# Mutating a minibinder against a tryptophan repeat gene family protein

The target was a tryptophan repeat gene family protein.

Target sequence: MNIGYEKPMTENFIRKNQDEVDWNYISKYQKFSEDFIREFKNKVDWIYISAYQNLSEKFIREFQDKVDWYNISAYQNLSEKFIREFQDKVDWDNISIYQKLSEDFIREFQDNVDWDYISEHQTLSEVFIREFQDKLYNGIH

Starting binder: NSEELREIEVALMGLTKEIRGLIKEVREKIRRVMREMEEEGSSEELEEELEELMKELAEYKEALKRVYERQEEVEKEWRELRQ

Here is the predicted structure of the unmutated complex.
Amino acid sequence: MNIGYEKPMTENFIRKNQDEVDWNYISKYQKFSEDFIREFKNKVDWIYISAYQNLSEKFIREFQDKVDWYNISAYQNLSEKFIREFQDKVDWDNISIYQKLSEDFIREFQDNVDWDYISEHQTLSEVFIREFQDKLYNGIH
Amino acid sequence: NSEELREIEVALMGLTKEIRGLIKEVREKIRRVMREMEEEGSSEELEEELEELMKELAEYKEALKRVYERQEEVEKEWRELRQ
């Protein structure tokens, strides 16, 4: 198989050629089932798996010690319940920048979020802005 | 090759985190100086400190922009591996 990878390889083909494929490239560009990622958990590039594969929250929980939490926080669509469960593992800067957060959630996690990034990246109601005026700091960006 | 591009991408991720930390530190210093000016009035020393901090902040933001530009270049190099 050439390095172009213009067509997705089957999972069986990758399995048969596992010592010849470029695991960095296919982790970045080819989509895998979660079962396939599990089978090759010691060969896939978890930096790219965390950024570019669509991962269920159940799968992320199963592999919480292998995933890259910086990339999970930036690139996966996470529910607020999931973020709450993993509040000690997520990257709160990426959560503040890239995840769409409700005002109730921001209020609950006001000591974890980055208020400069919240101000820059989240849509906030006028009432909320007034309530958190001291944290939202107007004028520095 | 893909390993070299990967190493560059990981380094750029680390650099992003580092520069964001520097931005946070300088923003905190700016807030402290602005609060002091509000409470005690401005002085030549406080105005100079604020000017230096604003310049430092601008330099870090420019550095972060260059990191994002380099990430785009690396992404283009990845696409070239496809042939």
């Amino acid at each position: 198989m050439n390095i172009g990878y213009e067509k997705p390889m089957t999972e069986n083909f990758i399995r048969k050629n596992q010592d010849e494929v470029d695991w960095n490239y296919i982790s970045k560009y080819q989509k895998f089932s979660e079962d396939f990622i599990r089978e090759f958990k010691n060969k896939v590039d978890w930096i790219y798996i965390s950024a570019y594969q669509n991962l269920s929250e159940k799968f992320i929980r199963e592999f919480q010690d292998k995933v890259d939490w910086y990339n999970i926080s930036a690139y996966q669509n996470l529910s607020e319940k999931f973020i709450r469960e993993f509040q000690d593992k997520v990257d709160w800067d990426n959560i503040s920048i890239y995840q769409k957060l409700s005002e109730d959630f921001i209020r609950e996690f006001q000591d974890n979020v980055d208020w400069d990034y919240i101000s820059e990246h989240q849509t906030l109601s006028e009432v909320f802005i007034r309530e958190f005026q001291d944290k939202l700091y107007n004028g520095i960006h | 090759n893909s390993e070299e591009l990967r190493e560059i991408e990981v380094a750029l991720m680390g650099l992003t985190k580092e520069i964001r930390g520097l931005i946070k530190e300088v923003r905190e210093k700016i807030r402290r100086v602005m609060r002091e000016m509000e409470e005690e009035g401005s002085s030549e020393e406080l105005e100079e400190e604020l000017e230096e901090l604003m310049k430092e902040l601008a330099e870090y933001k420019e550095a972060l922009k260059r990191v994002y530009e380099r990430q785009e270049e690396v992404e283009k190099e990845w696409r070239e591996l496809r042939q």

All structures and mutation effects described here were computed, not measured experimentally.

## The binder's C-terminal end

Step 1 was M54Q/R82Y. Binder M54 had no lasting target contact, while R82 rested against target Y25. The pair was predicted to stabilize the complex and became the current lead. Y82 packed against target Y5, D22 and Y25 and hydrogen-bonded to D22, whereas Q54 stayed uninvolved. The ring's broader contact is the likelier explanation, though neither mutation was tested alone.

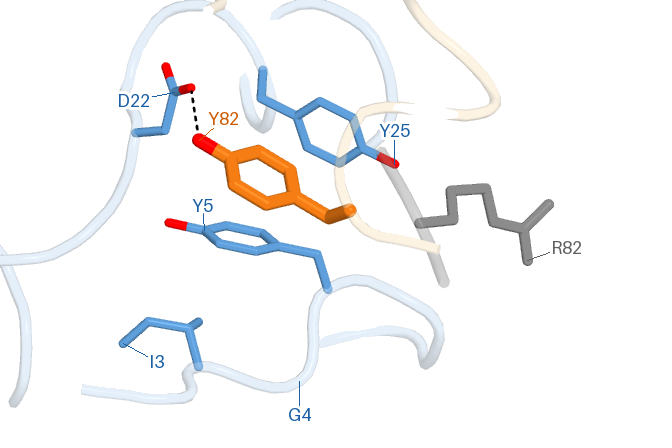
R82Y near target Y5, D22 and Y25, with the old side chain gray, the new one orange and target residues blue. These views use one predicted model apiece and draw its polar contacts as dashes; only those that persist from model to model count as bonds in the text.

Step 2, E75D/Y82E, replaced that tyrosine and shortened a glutamate that salt-bridged target K28 and hydrogen-bonded to Y29. The prediction was a less stable complex. D75 kept only the salt bridge, and E82 touched only target Y25, so shorter reach and lost aromatic packing may both have mattered.

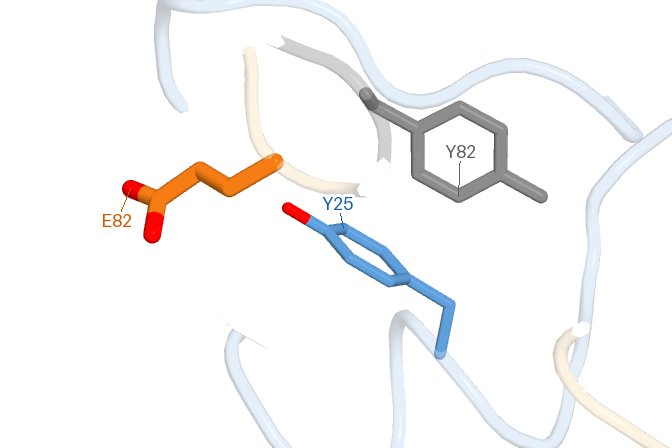
Y82E beside target Y25, with the old binder laid onto the new pose.

## Helix 1 and the target's tyrosines

In step 3, E9R/R20E reversed two charges. Binder E9 had paired with target K28 and both packed against and hydrogen-bonded to Y48; binder R20 had hydrogen-bonded to target N94. Strong destabilization was predicted. No reliable pose emerged, but arginine beside target K28 would plausibly turn attraction into repulsion.

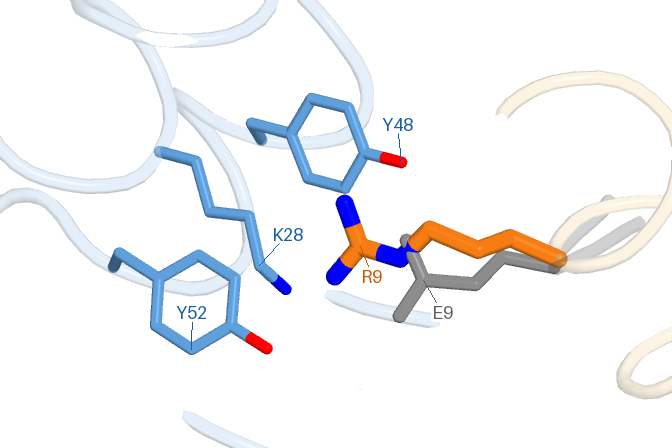
E9R laid onto the lead's pose, near target K28, Y48 and Y52.

Step 4, R20E/L57Q, again replaced the partner of target N94, plus a leucine that grazed target I140 and H141. It was predicted to destabilize the complex. E20 only brushed target Y70, Q57 made no persistent contact, and binder M13 lost its packing on Y70. Glutamate probably sat poorly near the target's acidic D91 and D93.

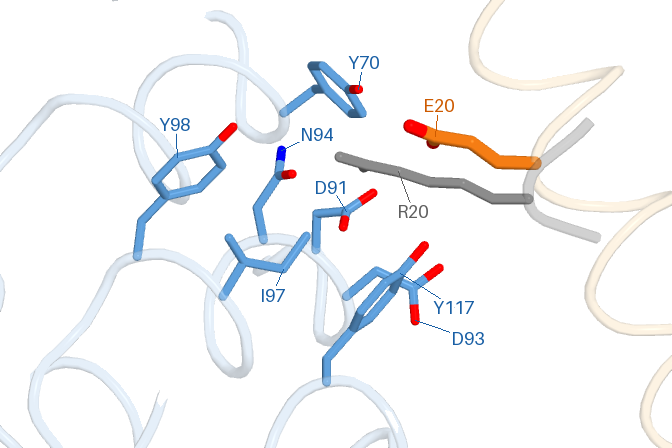
R20E among target Y70, D91, D93 and N94.

Step 5 combined M13S/K17H/K61Q/Y82R. On the target, the methionine had covered I47 and Y70, the lysines Y70 and H141 respectively, and the tyrosine Y5, D22 and Y25. The modelled complex was much less stable. S13, H17 and Q61 made only glancing contacts, while R82 lay against target Y25 and Y29. Thinner packing at several sites probably added up.

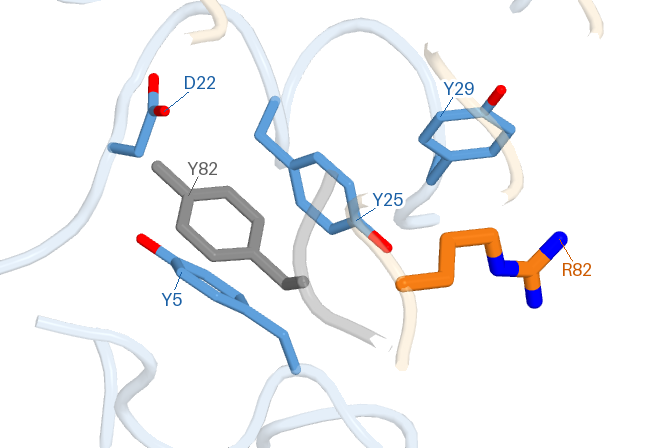
Y82R with target Y5, D22, Y25 and Y29.

Step 6, S2K/M13W, changed a serine hydrogen-bonded to target D22 and the methionine on target I47 and Y70. Together they were predicted to destabilize the complex. Yet K2 salt-bridged target D22, and W13 spread over a wider target patch including Y48, Y52 and Y75. The contacts do not clearly explain this, although binder E3 and W78 both lost contacts with target N24, suggesting that the bulky ring shifted the fit.

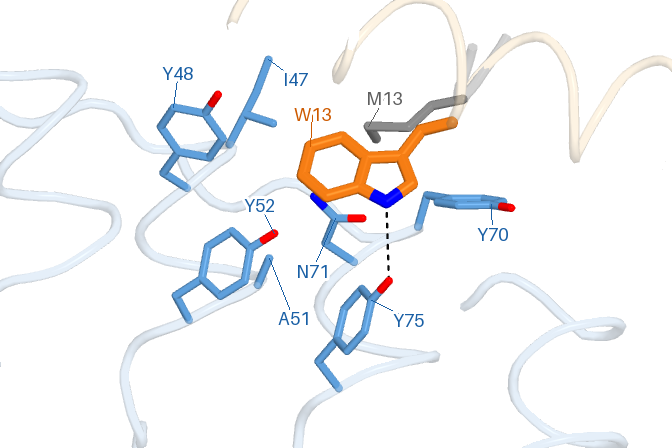
M13W among target I47, Y48, Y52, Y70 and Y75.

Step 7 was E9L/K17R/R27Y/L57I. The old residues' target partners were, in order, K28 and Y48; Y70; D116 and I140; and, faintly, I140 and H141. A large loss of stability was predicted. R17 still packed on target Y70 and Y27 on target D116, but L9 merely skimmed target Y48 and I57 had no steady partner. Losing the salt bridges from positions 9 and 27 was a likely cost.

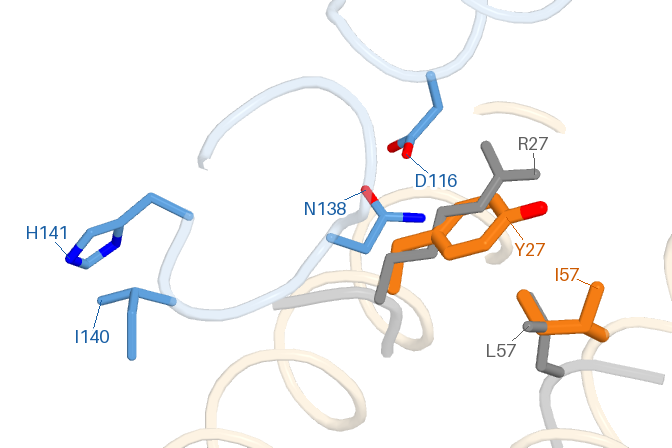
R27Y and L57I near target D116, I140 and H141.

Step 8, E9D/M13Q/R27S/M34L, revisited the partners of target K28, Y70 and D116, and changed a methionine that grazed target N138. This set was predicted to destabilize the complex. D9 preserved the glutamate's contacts, Q13 hydrogen-bonded to target N71, and L34 met target G139. However, S27 could not salt-bridge target D116, and binder E75 lost its bridge to target K28, which may have outweighed the gains.

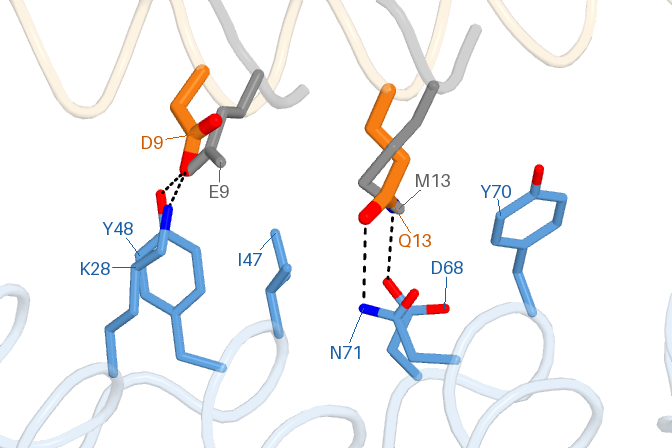
M13Q and E9D with target K28, Y48, Y70 and N71.

## The acidic patch and the flanking contacts

Step 9 swapped basic residues with R31K/K61R. Binder R31 had bridged to target D116 and packed on N138 and I140, while binder K61 held the backbone of target H141. Predicted stability was essentially unchanged, so the step 1 design remained the current lead. K31 kept only target N138, but R61 retained target H141 and picked up D116, apparently compensating.

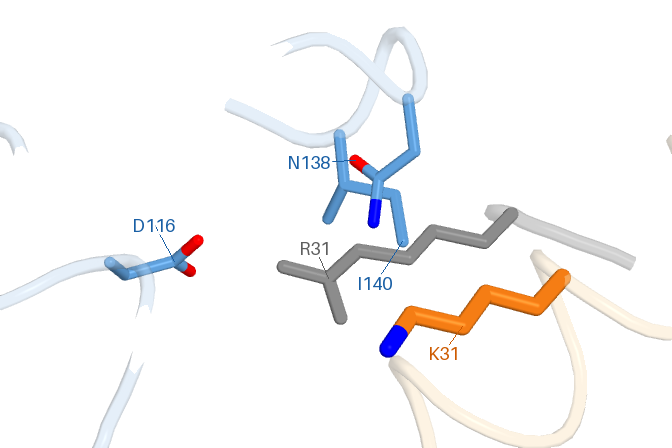
R31K near target D116, N138 and I140.

In step 10, K17F/Y82N replaced the lysine on target Y70 and the tyrosine on target Y5, D22 and Y25. The pair was predicted to destabilize the complex sharply. F17 hardly reached target Y70 or D91, and N82 hydrogen-bonded to target Y25 but lost D22. Either loss could be responsible; a more hydrophobic side chain did not guarantee better packing.

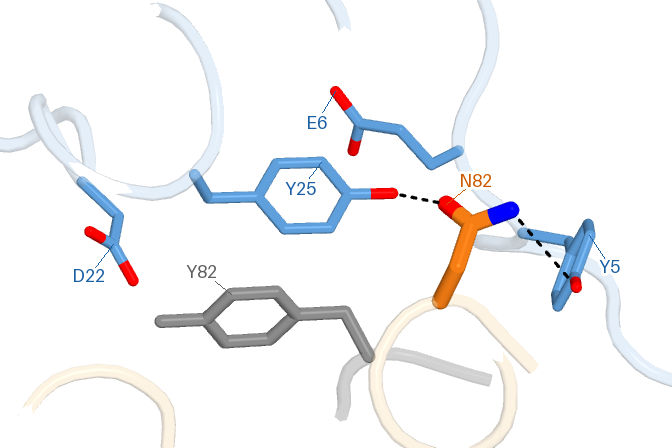
Y82N with target Y5, D22 and Y25.

Step 11 was I23R/K24R/R27S/M34L. Binder I23 had no steady partner, K24 bridged target D93 and D114, R27 engaged target D116 and I140, and M34 grazed target N138. The combination was predicted to stabilize the complex, and it was carried forward as the current lead.

R23 salt-bridged target D114 and D116 and packed on Y117, while binder R24 kept the lysine's bridges. S27 hydrogen-bonded to target D116, and L34 packed against target Y137 and N138. R27S/M34L had also appeared in step 8, so one reading is that R23 supplied the positive charge this acidic patch otherwise lost. No variant isolated that effect.

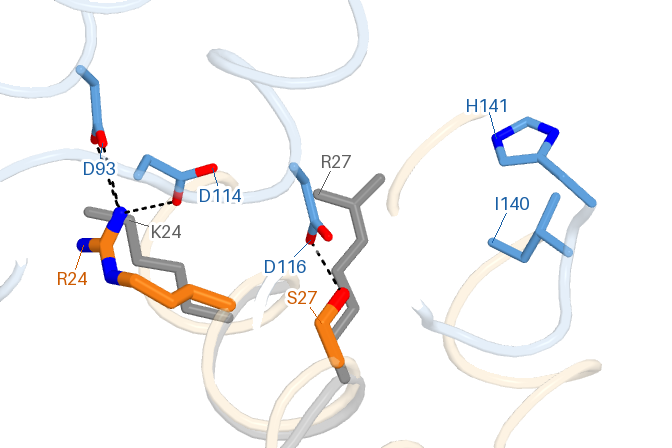
K24R and R27S near target D93, D114 and D116.

## Around target N24, K28 and Y48

Step 12, E3D/W78Y, altered a glutamate hydrogen-bonded to target N24 and a tryptophan lying across target N24, Y25, K28, Y29 and Y48. Computed stability hardly moved, and neither mutation was kept. D3 retained the hydrogen bond and Y78 all the packing except target N24, suggesting that a smaller aromatic ring could serve.

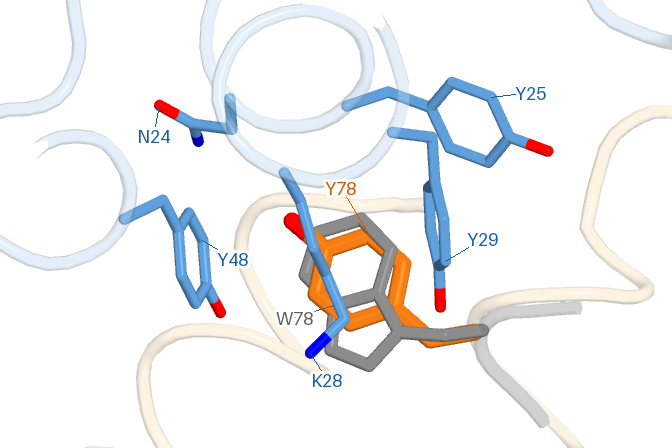
W78Y among target N24, Y25, K28, Y29 and Y48.

Step 13, S2L/R6Y/K17F/R24Q, changed residues whose target partners were, respectively, D22; D45 and Y48; Y70; and D93 and D114. It was predicted to destabilize the complex severely. The binder could not be placed with confidence, perhaps because it had lost partners for aspartates all along the target.

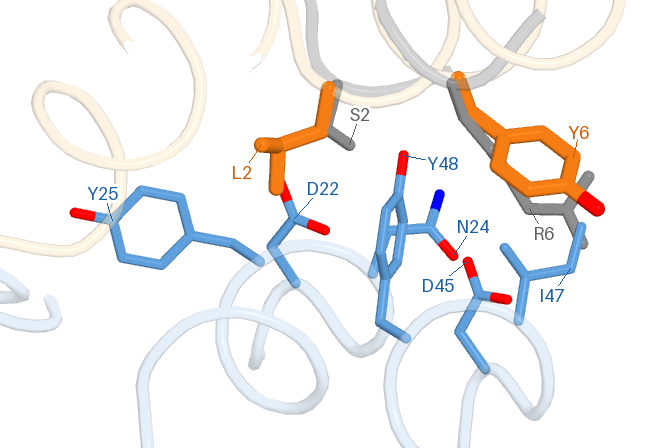
R6Y and S2L laid onto the lead's pose, near target D22, D45 and Y48.

In step 14, E9R/R31Y replaced residues salt-bridged to target K28 and D116, respectively. The complex was predicted to be far less stable. With no trustworthy pose, the loss of both charge pairs is only a plausible explanation.

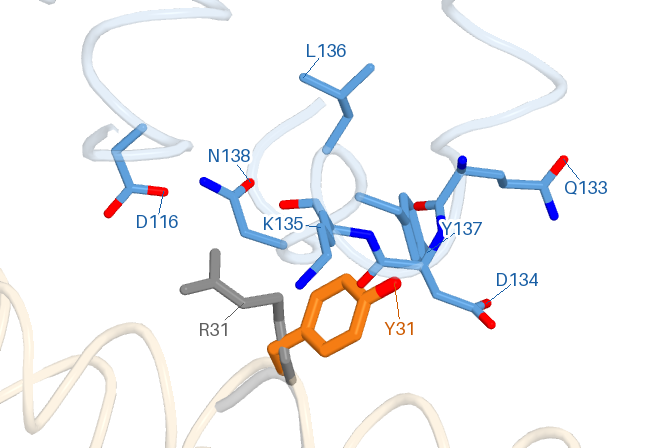
R31Y laid onto the lead's pose, near target D116, K135 and N138.

Step 15 was R6F/L34F/E75Q/Y82N. On the target, the arginine had engaged D45 and Y48, the leucine Y137 and N138, the glutamate K28 and Y29, and the tyrosine Y5, D22 and Y25. Predicted stability fell steeply, and the binding geometry was uncertain. Giving up salt bridges together with the terminal ring was probably too costly.

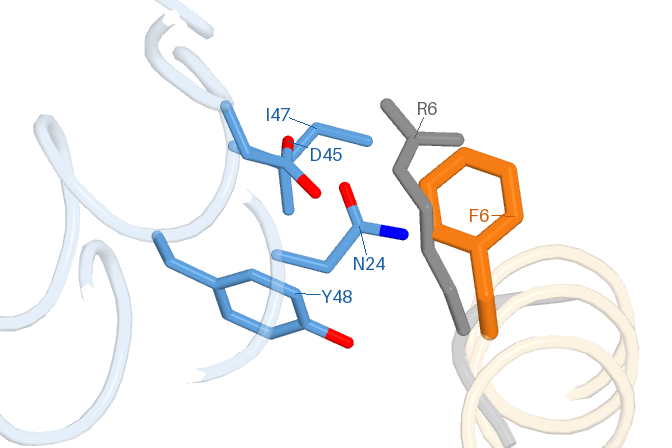
R6F laid onto the lead's pose, near target D45, I47 and Y48.

## Binder position 20 and target Y117

Step 16 tried E3D/E9R/R20Y/L81N. Binder E3 had contacted target N24, E9 target K28 and Y48, and L81 target Y25. R20 by now packed on target D93 and Y117 and hydrogen-bonded to N94 and Y117. The set was predicted to destabilize the complex greatly. Like every variant containing E9R, it gave no dependable pose, so it said little about tyrosine at position 20.

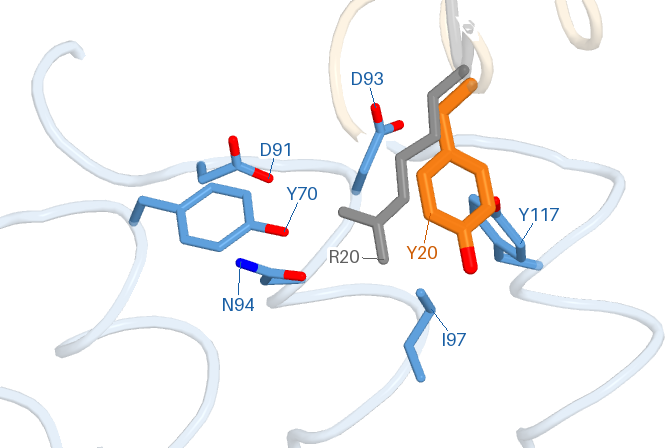
R20Y laid onto the lead's pose, near target D93, N94 and Y117.

Step 17, R20N/R32E/K55E/Y60I, changed the same arginine and three residues without persistent target contacts. It was predicted to leave stability about the same and was not adopted. N20 kept the contacts with target D93 and Y117 but not N94, and the other three stayed uninvolved. Position 20 therefore seemed able to manage without a positive charge.

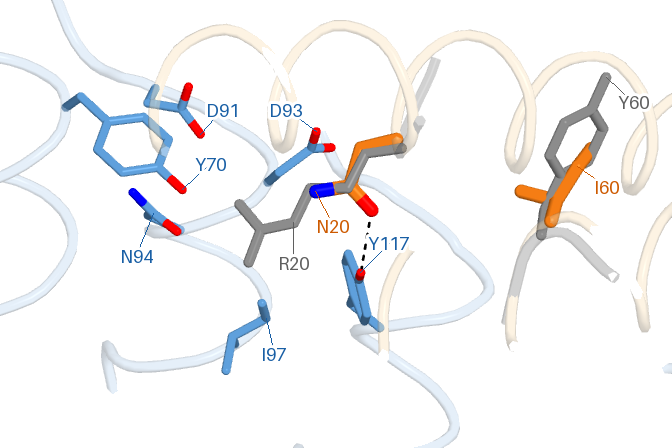
R20N and Y60I, with target D93, N94 and Y117.

## The whole interface

The best design came from step 11 and carried I23R/K24R/R27S/M34L/M54Q/R82Y. Its complex was modelled confidently and predicted to be far more stable than the starting one.

Final binder: NSEELREIEVALMGLTKEIRGLRREVSEKIRRVLREMEEEGSSEELEEELEELQKELAEYKEALKRVYERQEEVEKEWRELYQ

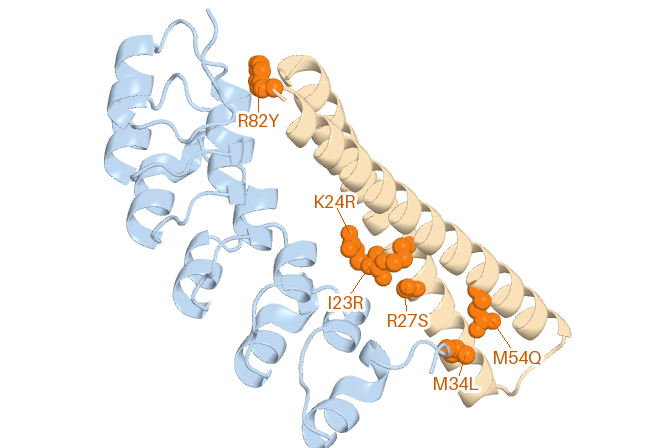
The final complex, with the target pale blue, the binder pale orange and mutated side chains as orange spheres.

The predictions favored matching the target's charges: basic binder residues at 6, 23, 24 and 31 facing target D45, D93, D114 and D116, and glutamates at 9 and 75 facing target K28. Around target Y25 they favored aromatic rings, with tryptophan or tyrosine at binder 78 and tyrosine at 82. The best model also kept flexible M13 and K17 against target Y70, a hydrogen-bonding residue at 20 against target Y117, and L34 against target Y137 and N138.

They disfavored arginine at binder 9, glutamate at 20, phenylalanine at 17, aromatic replacements for R6, and giving up M13 or Y82. Every step combined mutations, so these single-position preferences remain inferences.